Editing a nanobody against toxin ParE1/3/4

The target is toxin ParE1/3/4 from Rhodobacterales.

Target sequence: MRLRPRARADLLAIRDWGTERWGEDRAKEFLEGLIEAIERLEAHPEMGRPREAFGAGLRSIRHRGYVIFYEIDGGRPVIVAVIHERRNLAALQFGDALESE

Starting nanobody, numbered sequentially rather than by an antibody scheme: QVQLQESGGGLVQPGGSLRLSCAASGFTSSDNPMRWYRQAPGEEREFVAFIIQVVEITNYADSVKGRFTISRDNGKNTLYLQMNSLKPEDTAVYFCVALQPGGGYSWGQGTQVTVSS

A model of the two together, with the target as the first chain:
Amino acid sequence: MRLRPRARADLLAIRDWGTERWGEDRAKEFLEGLIEAIERLEAHPEMGRPREAFGAGLRSIRHRGYVIFYEIDGGRPVIVAVIHERRNLAALQFGDALESE
Amino acid sequence: QVQLQESGGGLVQPGGSLRLSCAASGFTSSDNPMRWYRQAPGEEREFVAFIIQVVEITNYADSVKGRFTISRDNGKNTLYLQMNSLKPEDTAVYFCVALQPGGGYSWGQGTQVTVSS
């Protein structure tokens, strides 16, 4: 799986927050499920909904209260961000992640 | 295509130790999760261990917790399984498993571990 720097930081933050809130075992289990959802995108990169309003070529899938934003590069998914669904997604800016290569 | 090659299996006495290695080609980063599975004769393949090093997560089957340690050397693109306090019940063919680009999983050909007196 391919992760942009923002997505890696998001996953680490989710692990740390989940460890503090639920304990290590529950956080590991949640992270494993989230990673398995990302792994499924390798087989079906078009399965996510188009999110053109947030950036050209951007797509998303949902997993247990999180939105996984990704793009398709060379027929393969690149994970851009992983954001809790209750955050104001319209206020978020993905331009740096999409424009930084 | 990802190719996986296990090594380090062998015959060992109960209570002994072995270190399995899995050389992977076609990987580019520590972002990819990796797994160990095993299969005893006449049994289904069984999960052993899982690692995602970039977020520092490891997990194990209950039957091996405290005895086995999964680790990864990203510089050499190599997965390890340190097996301590081996029991006859650990006798199996051990496989490393990784995600393929484009989906599905690659499996190595396996390495035999035999624990007997």

All structures and binding effects described here are computed predictions, and none has been measured.

Q: The first design makes V55T in CDR2 and Y105K in CDR3. Binder V55 rests against target L12 and hydrogen-bonds through its backbone to target R15, while binder Y105 hydrogen-bonds to target E39. How does it compare with its parent, the starting nanobody?

A: Predicted affinity is much lower, and both edits are dropped. No reliable binding pose emerges, so contacts cannot show which edit is responsible.

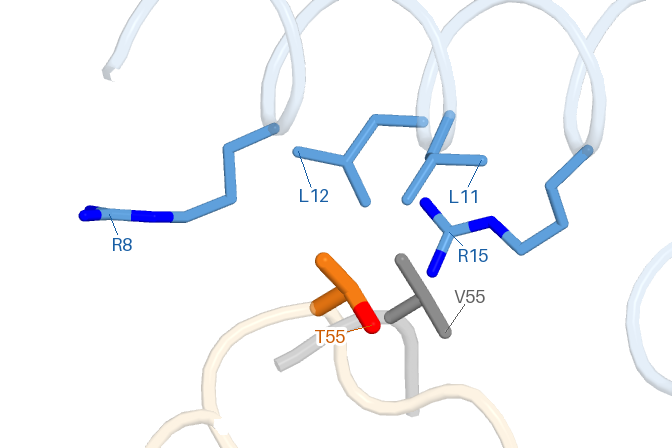
V55T near target R8, L11, L12 and R15, with the old side chain in gray, the new one in orange and target residues in blue. Throughout, dashed lines are the polar contacts of just the one model drawn; the text goes by what most predictions agree on, which may be fewer bonds.

Q: R35K, in CDR1, replaces an arginine that forms a salt bridge with target E39. What happens?

A: The edit is predicted to be very harmful and is discarded. The lysine makes no lasting contact, and binder P33 loses touch with target I35. Positive charge alone seems insufficient, perhaps because lysine lacks arginine's reach and paired hydrogen bonds.

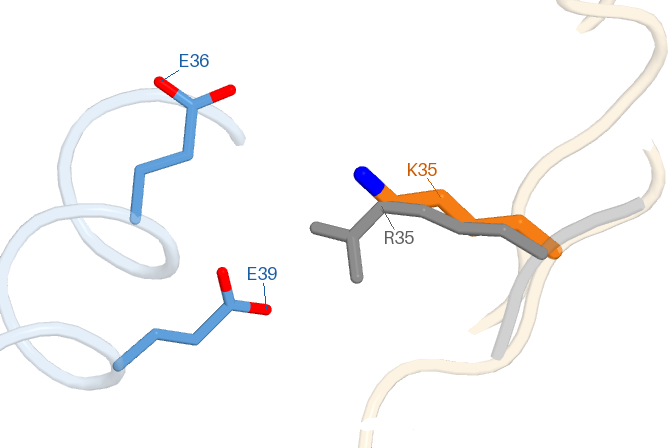
R35K beside target E36 and E39.

Q: Binder S29 has no stable contact, while V55 meets target L12 and R15. What do S29N and V55I do together?

A: They are predicted to be beneficial, and this design becomes the parent. Binder N29 only grazes target M1. I55 keeps valine's contacts and adds target L11, so fuller hydrophobic packing may explain the gain, though neither edit is tested alone.

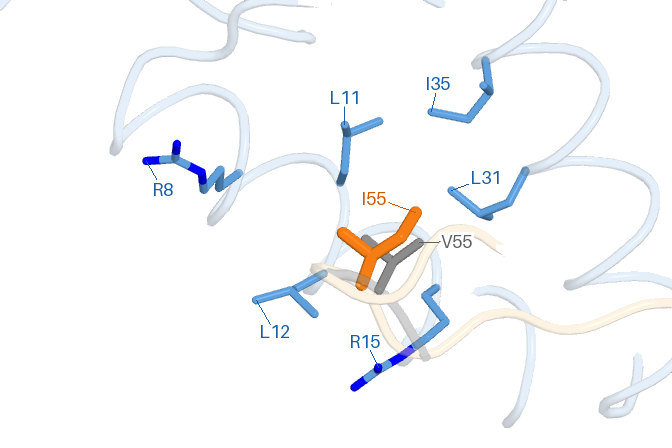
V55I among target R8, L11, L12, R15, L31 and I35.

Q: In CDR3, L99 lies against target E39 and E42, and the backbone of G102 hydrogen-bonds to that same E42. How does a design with L99R and G102R fare?

A: Its predicted affinity is far lower, so the parent stays. The complex is too uncertain to explain the loss, though nearby glutamates evidently do not guarantee a place for arginines.

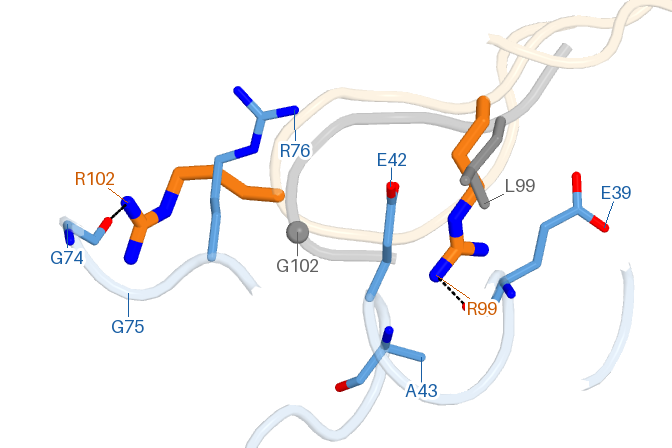
L99R and G102R near target E39, E42, A43 and R76.

Q: Binder V54 leans on target R8. What is the effect of V54P?

A: It is predicted to be deleterious, and the parent is unchanged. Proline only brushes target R8 and L12, suggesting that in this parent its ring does not replace valine's packing.

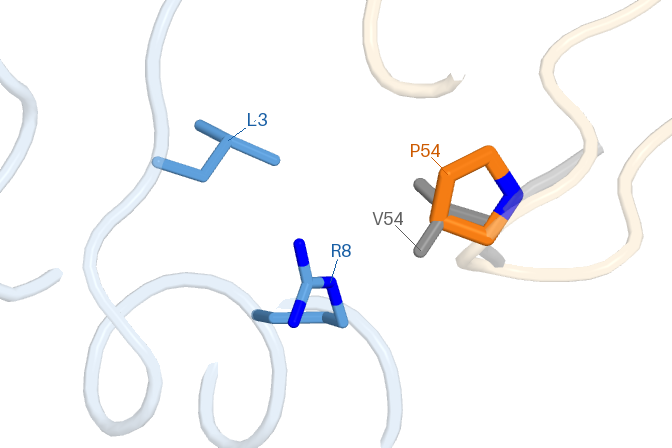
V54P beside target L3 and R8.

Q: I57L alters a CDR2 residue that sits against target R15 and K28. Does predicted affinity change?

A: It stays about level, and the parent keeps I57. Leucine contacts target K28 and L31, while binder I52 loses target I35, so gains and losses may cancel.

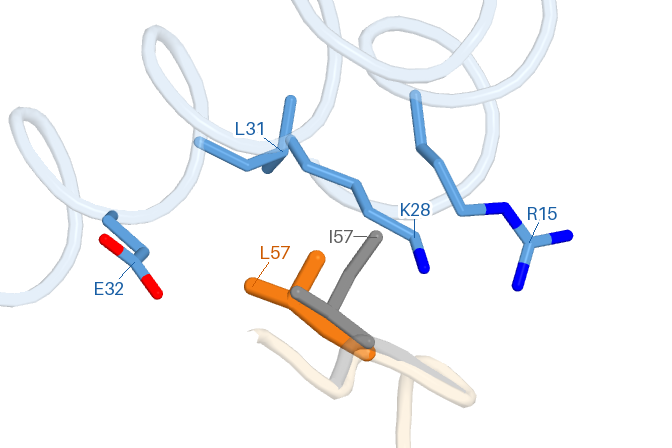
I57L with target R15, K28, L31 and E32.

Q: Binder P33 nestles against target M1, I35 and E39, while binder G103 skims target E42 and A43. What follows from P33K with G103P?

A: The pair is predicted to be strongly deleterious and is set aside. There is no dependable pose to inspect. Lysine might crowd the interface, or proline might distort CDR3.

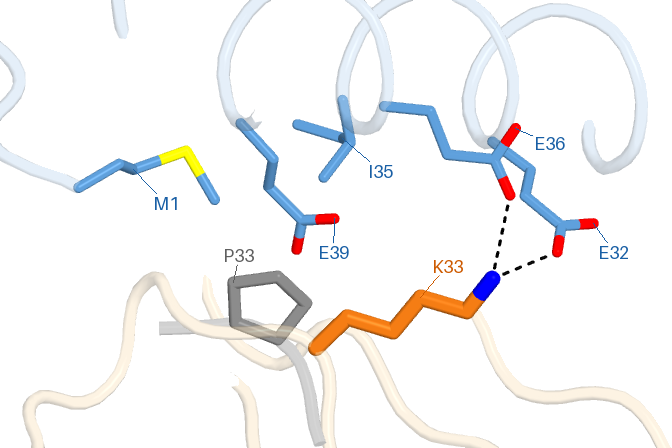
P33K near target M1, E32, I35, E36 and E39.

Q: P33L replaces the same proline, and I55A replaces the side chain touching target L11 and L12. How does this design compare?

A: Predicted affinity is much lower, and neither edit is kept. The binder shifts, with L33 against target E32 and E36, and binder R35 trades target E39 for those two glutamates. A55 retains only its backbone bond to target R15, and CDR1 loses polar contacts with target M1 and R8. Either edit could contribute.

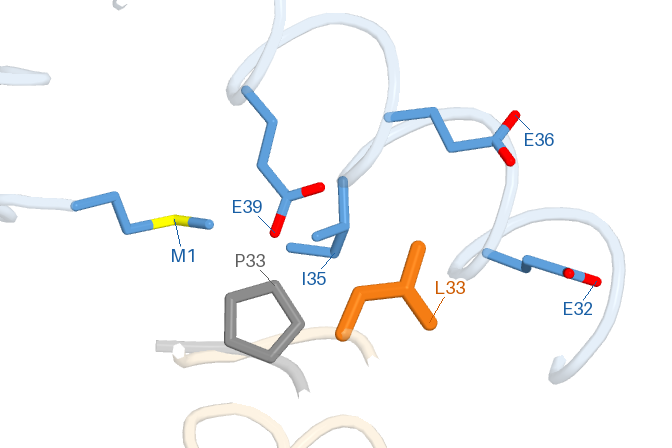
P33L among target M1, E32, I35, E36 and E39.

Q: Binder R35 pairs with target E39, and the G102 backbone bonds to target E42. What about R35K combined with G102F?

A: This is predicted to be very harmful, leaving the parent in place. F102 keeps the backbone bond and adds packing against target G75 and R76, but K35 hardly reaches target E39. Given the result of R35K alone, the lost salt bridge is the likely cause.

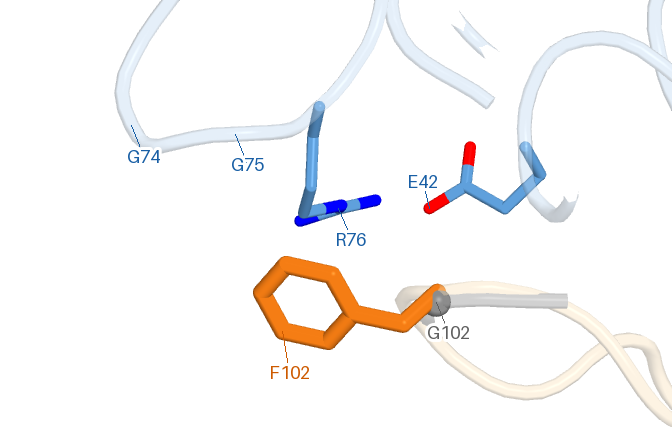
G102F beside target E42, G74, G75 and R76.

Q: R35S puts a small polar residue in place of the arginine paired with target E39. What is the result?

A: Predicted affinity falls sharply, and R35 stays. No trustworthy pose is found. Serine is presumably too short to reach the glutamate, and it has no charge to offer.

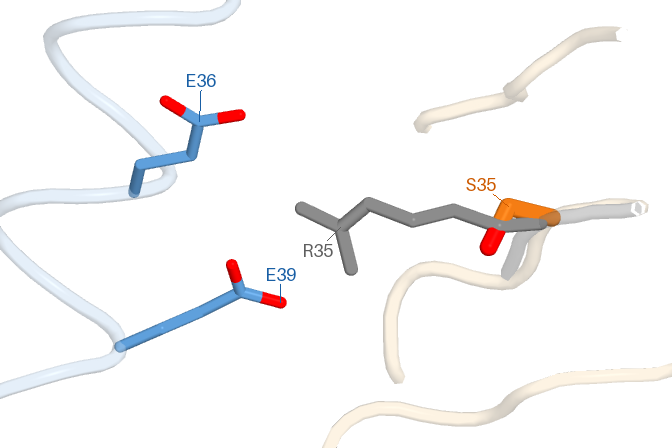
R35S, overlaid on the parent's pose, near target E36 and E39.

Q: In CDR2, I52 contacts target M1 and I35. How does I52F fare?

A: It is predicted to be helpful and is carried into a new parent. Phenylalanine keeps both contacts and binder I55 gains target L31, although binder P33 loses target E39. The larger ring probably fills this hydrophobic patch more completely.

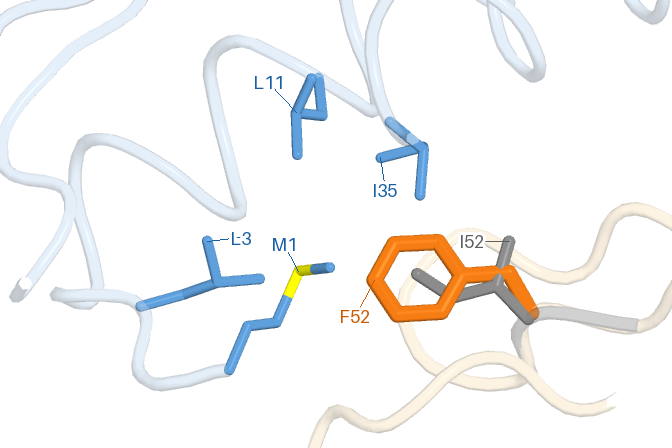
I52F among target M1, L3, L11 and I35.

Q: Binder D31 now only grazes target M1, L3 and R8, while binder I55 packs against target L11, L12 and L31. What do D31L and I55A do?

A: Together they are predicted to be highly deleterious, and both are dropped. The new leucine brushes target M1. Alanine keeps the backbone bond to target R15 but gives up the target's leucines, which seems the likelier source of the loss.

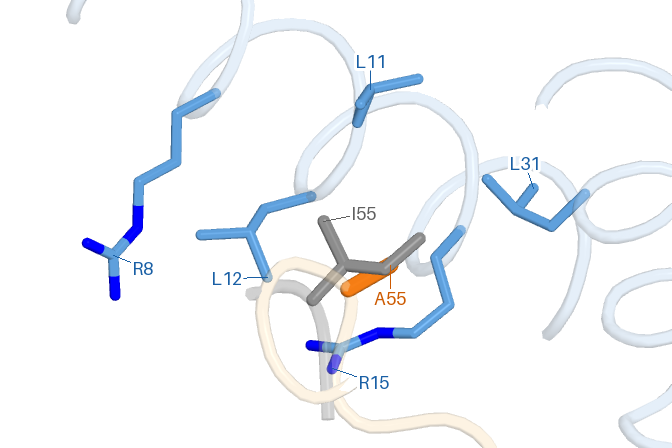
I55A near target R8, L11, L12, R15 and L31.

Q: D31L, at the same lightly engaged position, is next paired with E56D, where the glutamate just reaches target R15. What is the outcome?

A: The pair is predicted to be neutral and is not adopted. Binder L31 settles against target S100, and D56 stays in marginal contact with target R15. This tolerance points to I55A as the main problem in the previous design.

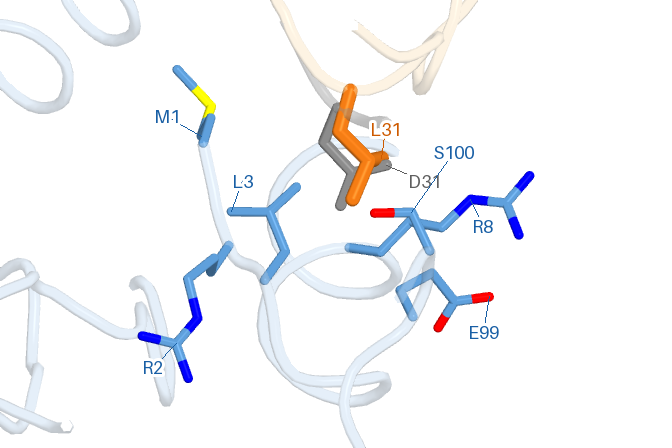
D31L with target M1, R2, L3, R8, E99 and S100.

Q: D31N removes the charge from the binder aspartate that skims target M1, L3 and R8. How does it compare?

A: It is predicted to be harmless but no improvement, so D31 remains. Asparagine lightly touches target M1, and the charge appears to matter little in this parent.

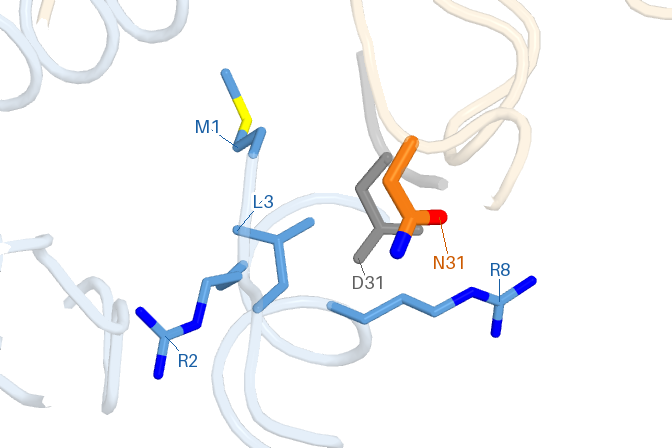
D31N beside target M1, R2, L3 and R8.

Q: In CDR3, Q100 makes glancing contact with target E42. What does Q100I do?

A: Predicted affinity is about the same, and the parent stands. Isoleucine is just as loosely engaged with target E42, probably because this side chain lies outside the main interface.

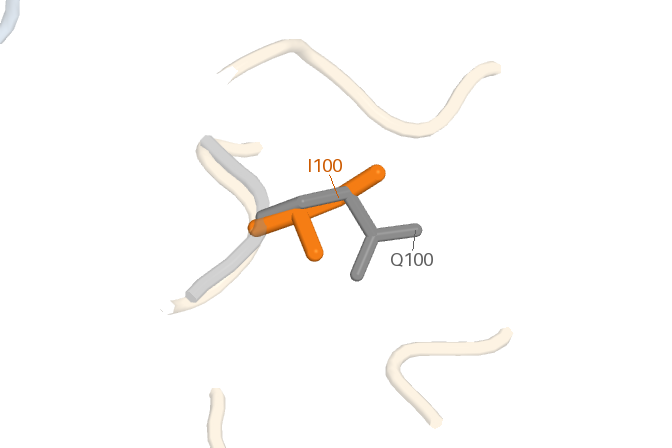
Q100I, with no target residue close enough to be drawn.

Q: Binder V54 now rests on target L3 and R8, and binder I57 on target R15. What happens when V54P and I57L are made together?

A: Predicted affinity is higher, and this design becomes the parent. P54 keeps valine's contacts and adds a backbone hydrogen bond to target R8, while L57 meets target K28 and L31. Binder D31 also gains contact with target R2 and a hydrogen bond to the backbone of target L3. Neither edit helped singly before I52F, so the gain may depend on their pairing, on F52, or on both.

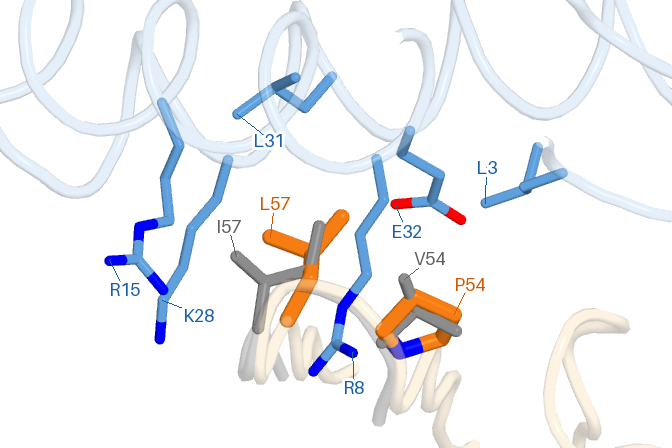
I57L and V54P with target L3, R8, R15, K28, L31 and E32.

Q: Binder R35 still pairs with target E39, and binder Q100 grazes target E42. How does a design with R35K and Q100R fare?

A: It is predicted to be very harmful and is rejected. K35 holds no stable contact, R100 only brushes target E42, and binder D31 loses target R2 and L3. The missing salt bridge is again the probable cause.

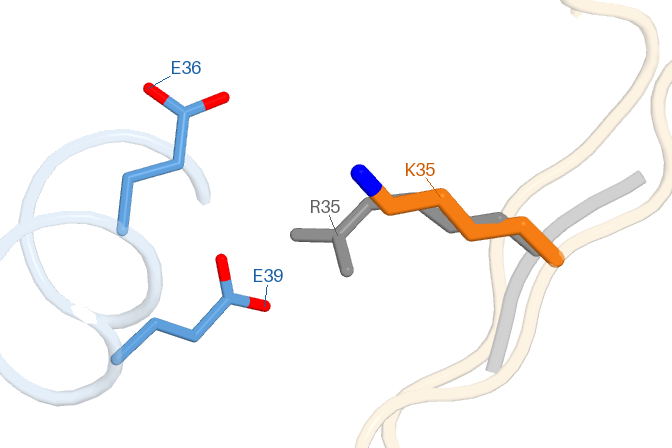
R35K near target E36 and E39.

The best design carries S29N, I52F, V54P, V55I and I57L. Its predicted affinity is much higher than the starting nanobody's, and its interface is modelled with confidence.

Final sequence: QVQLQESGGGLVQPGGSLRLSCAASGFTNSDNPMRWYRQAPGEEREFVAFIFQPIELTNYADSVKGRFTISRDNGKNTLYLQMNSLKPEDTAVYFCVALQPGGGYSWGQGTQVTVSS

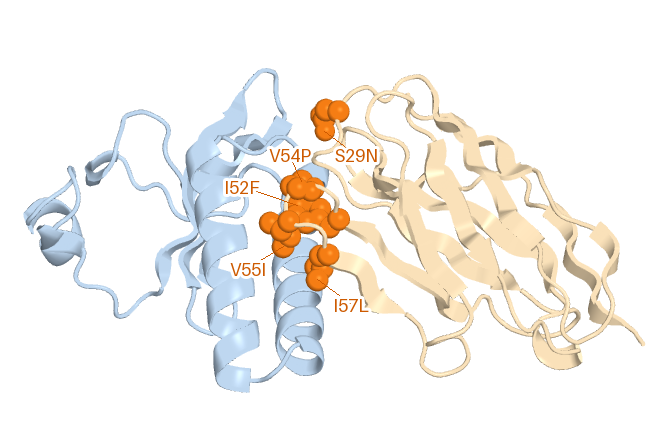
The final complex, with the target in pale blue, the binder in pale orange and side chains that differ from the start as orange spheres.

The predictions favor arginine at binder position 35, paired with target E39, and substantial hydrophobic side chains in CDR2: F52 against target M1, L3, L11 and I35, and I55 against target L11, L12 and L31. With those present, they favor P54 and L57 together. Binder P33 and L99 pack around target E39 and seem worth keeping, although neither is changed alone. Binder positions 31, 56 and 100 appear more tolerant.

The predictions argue against lysine or serine at binder position 35. On the weaker evidence of paired edits, they also disfavor alanine or threonine at 55, larger side chains at 33, and positive charges at 99, 102 or 105.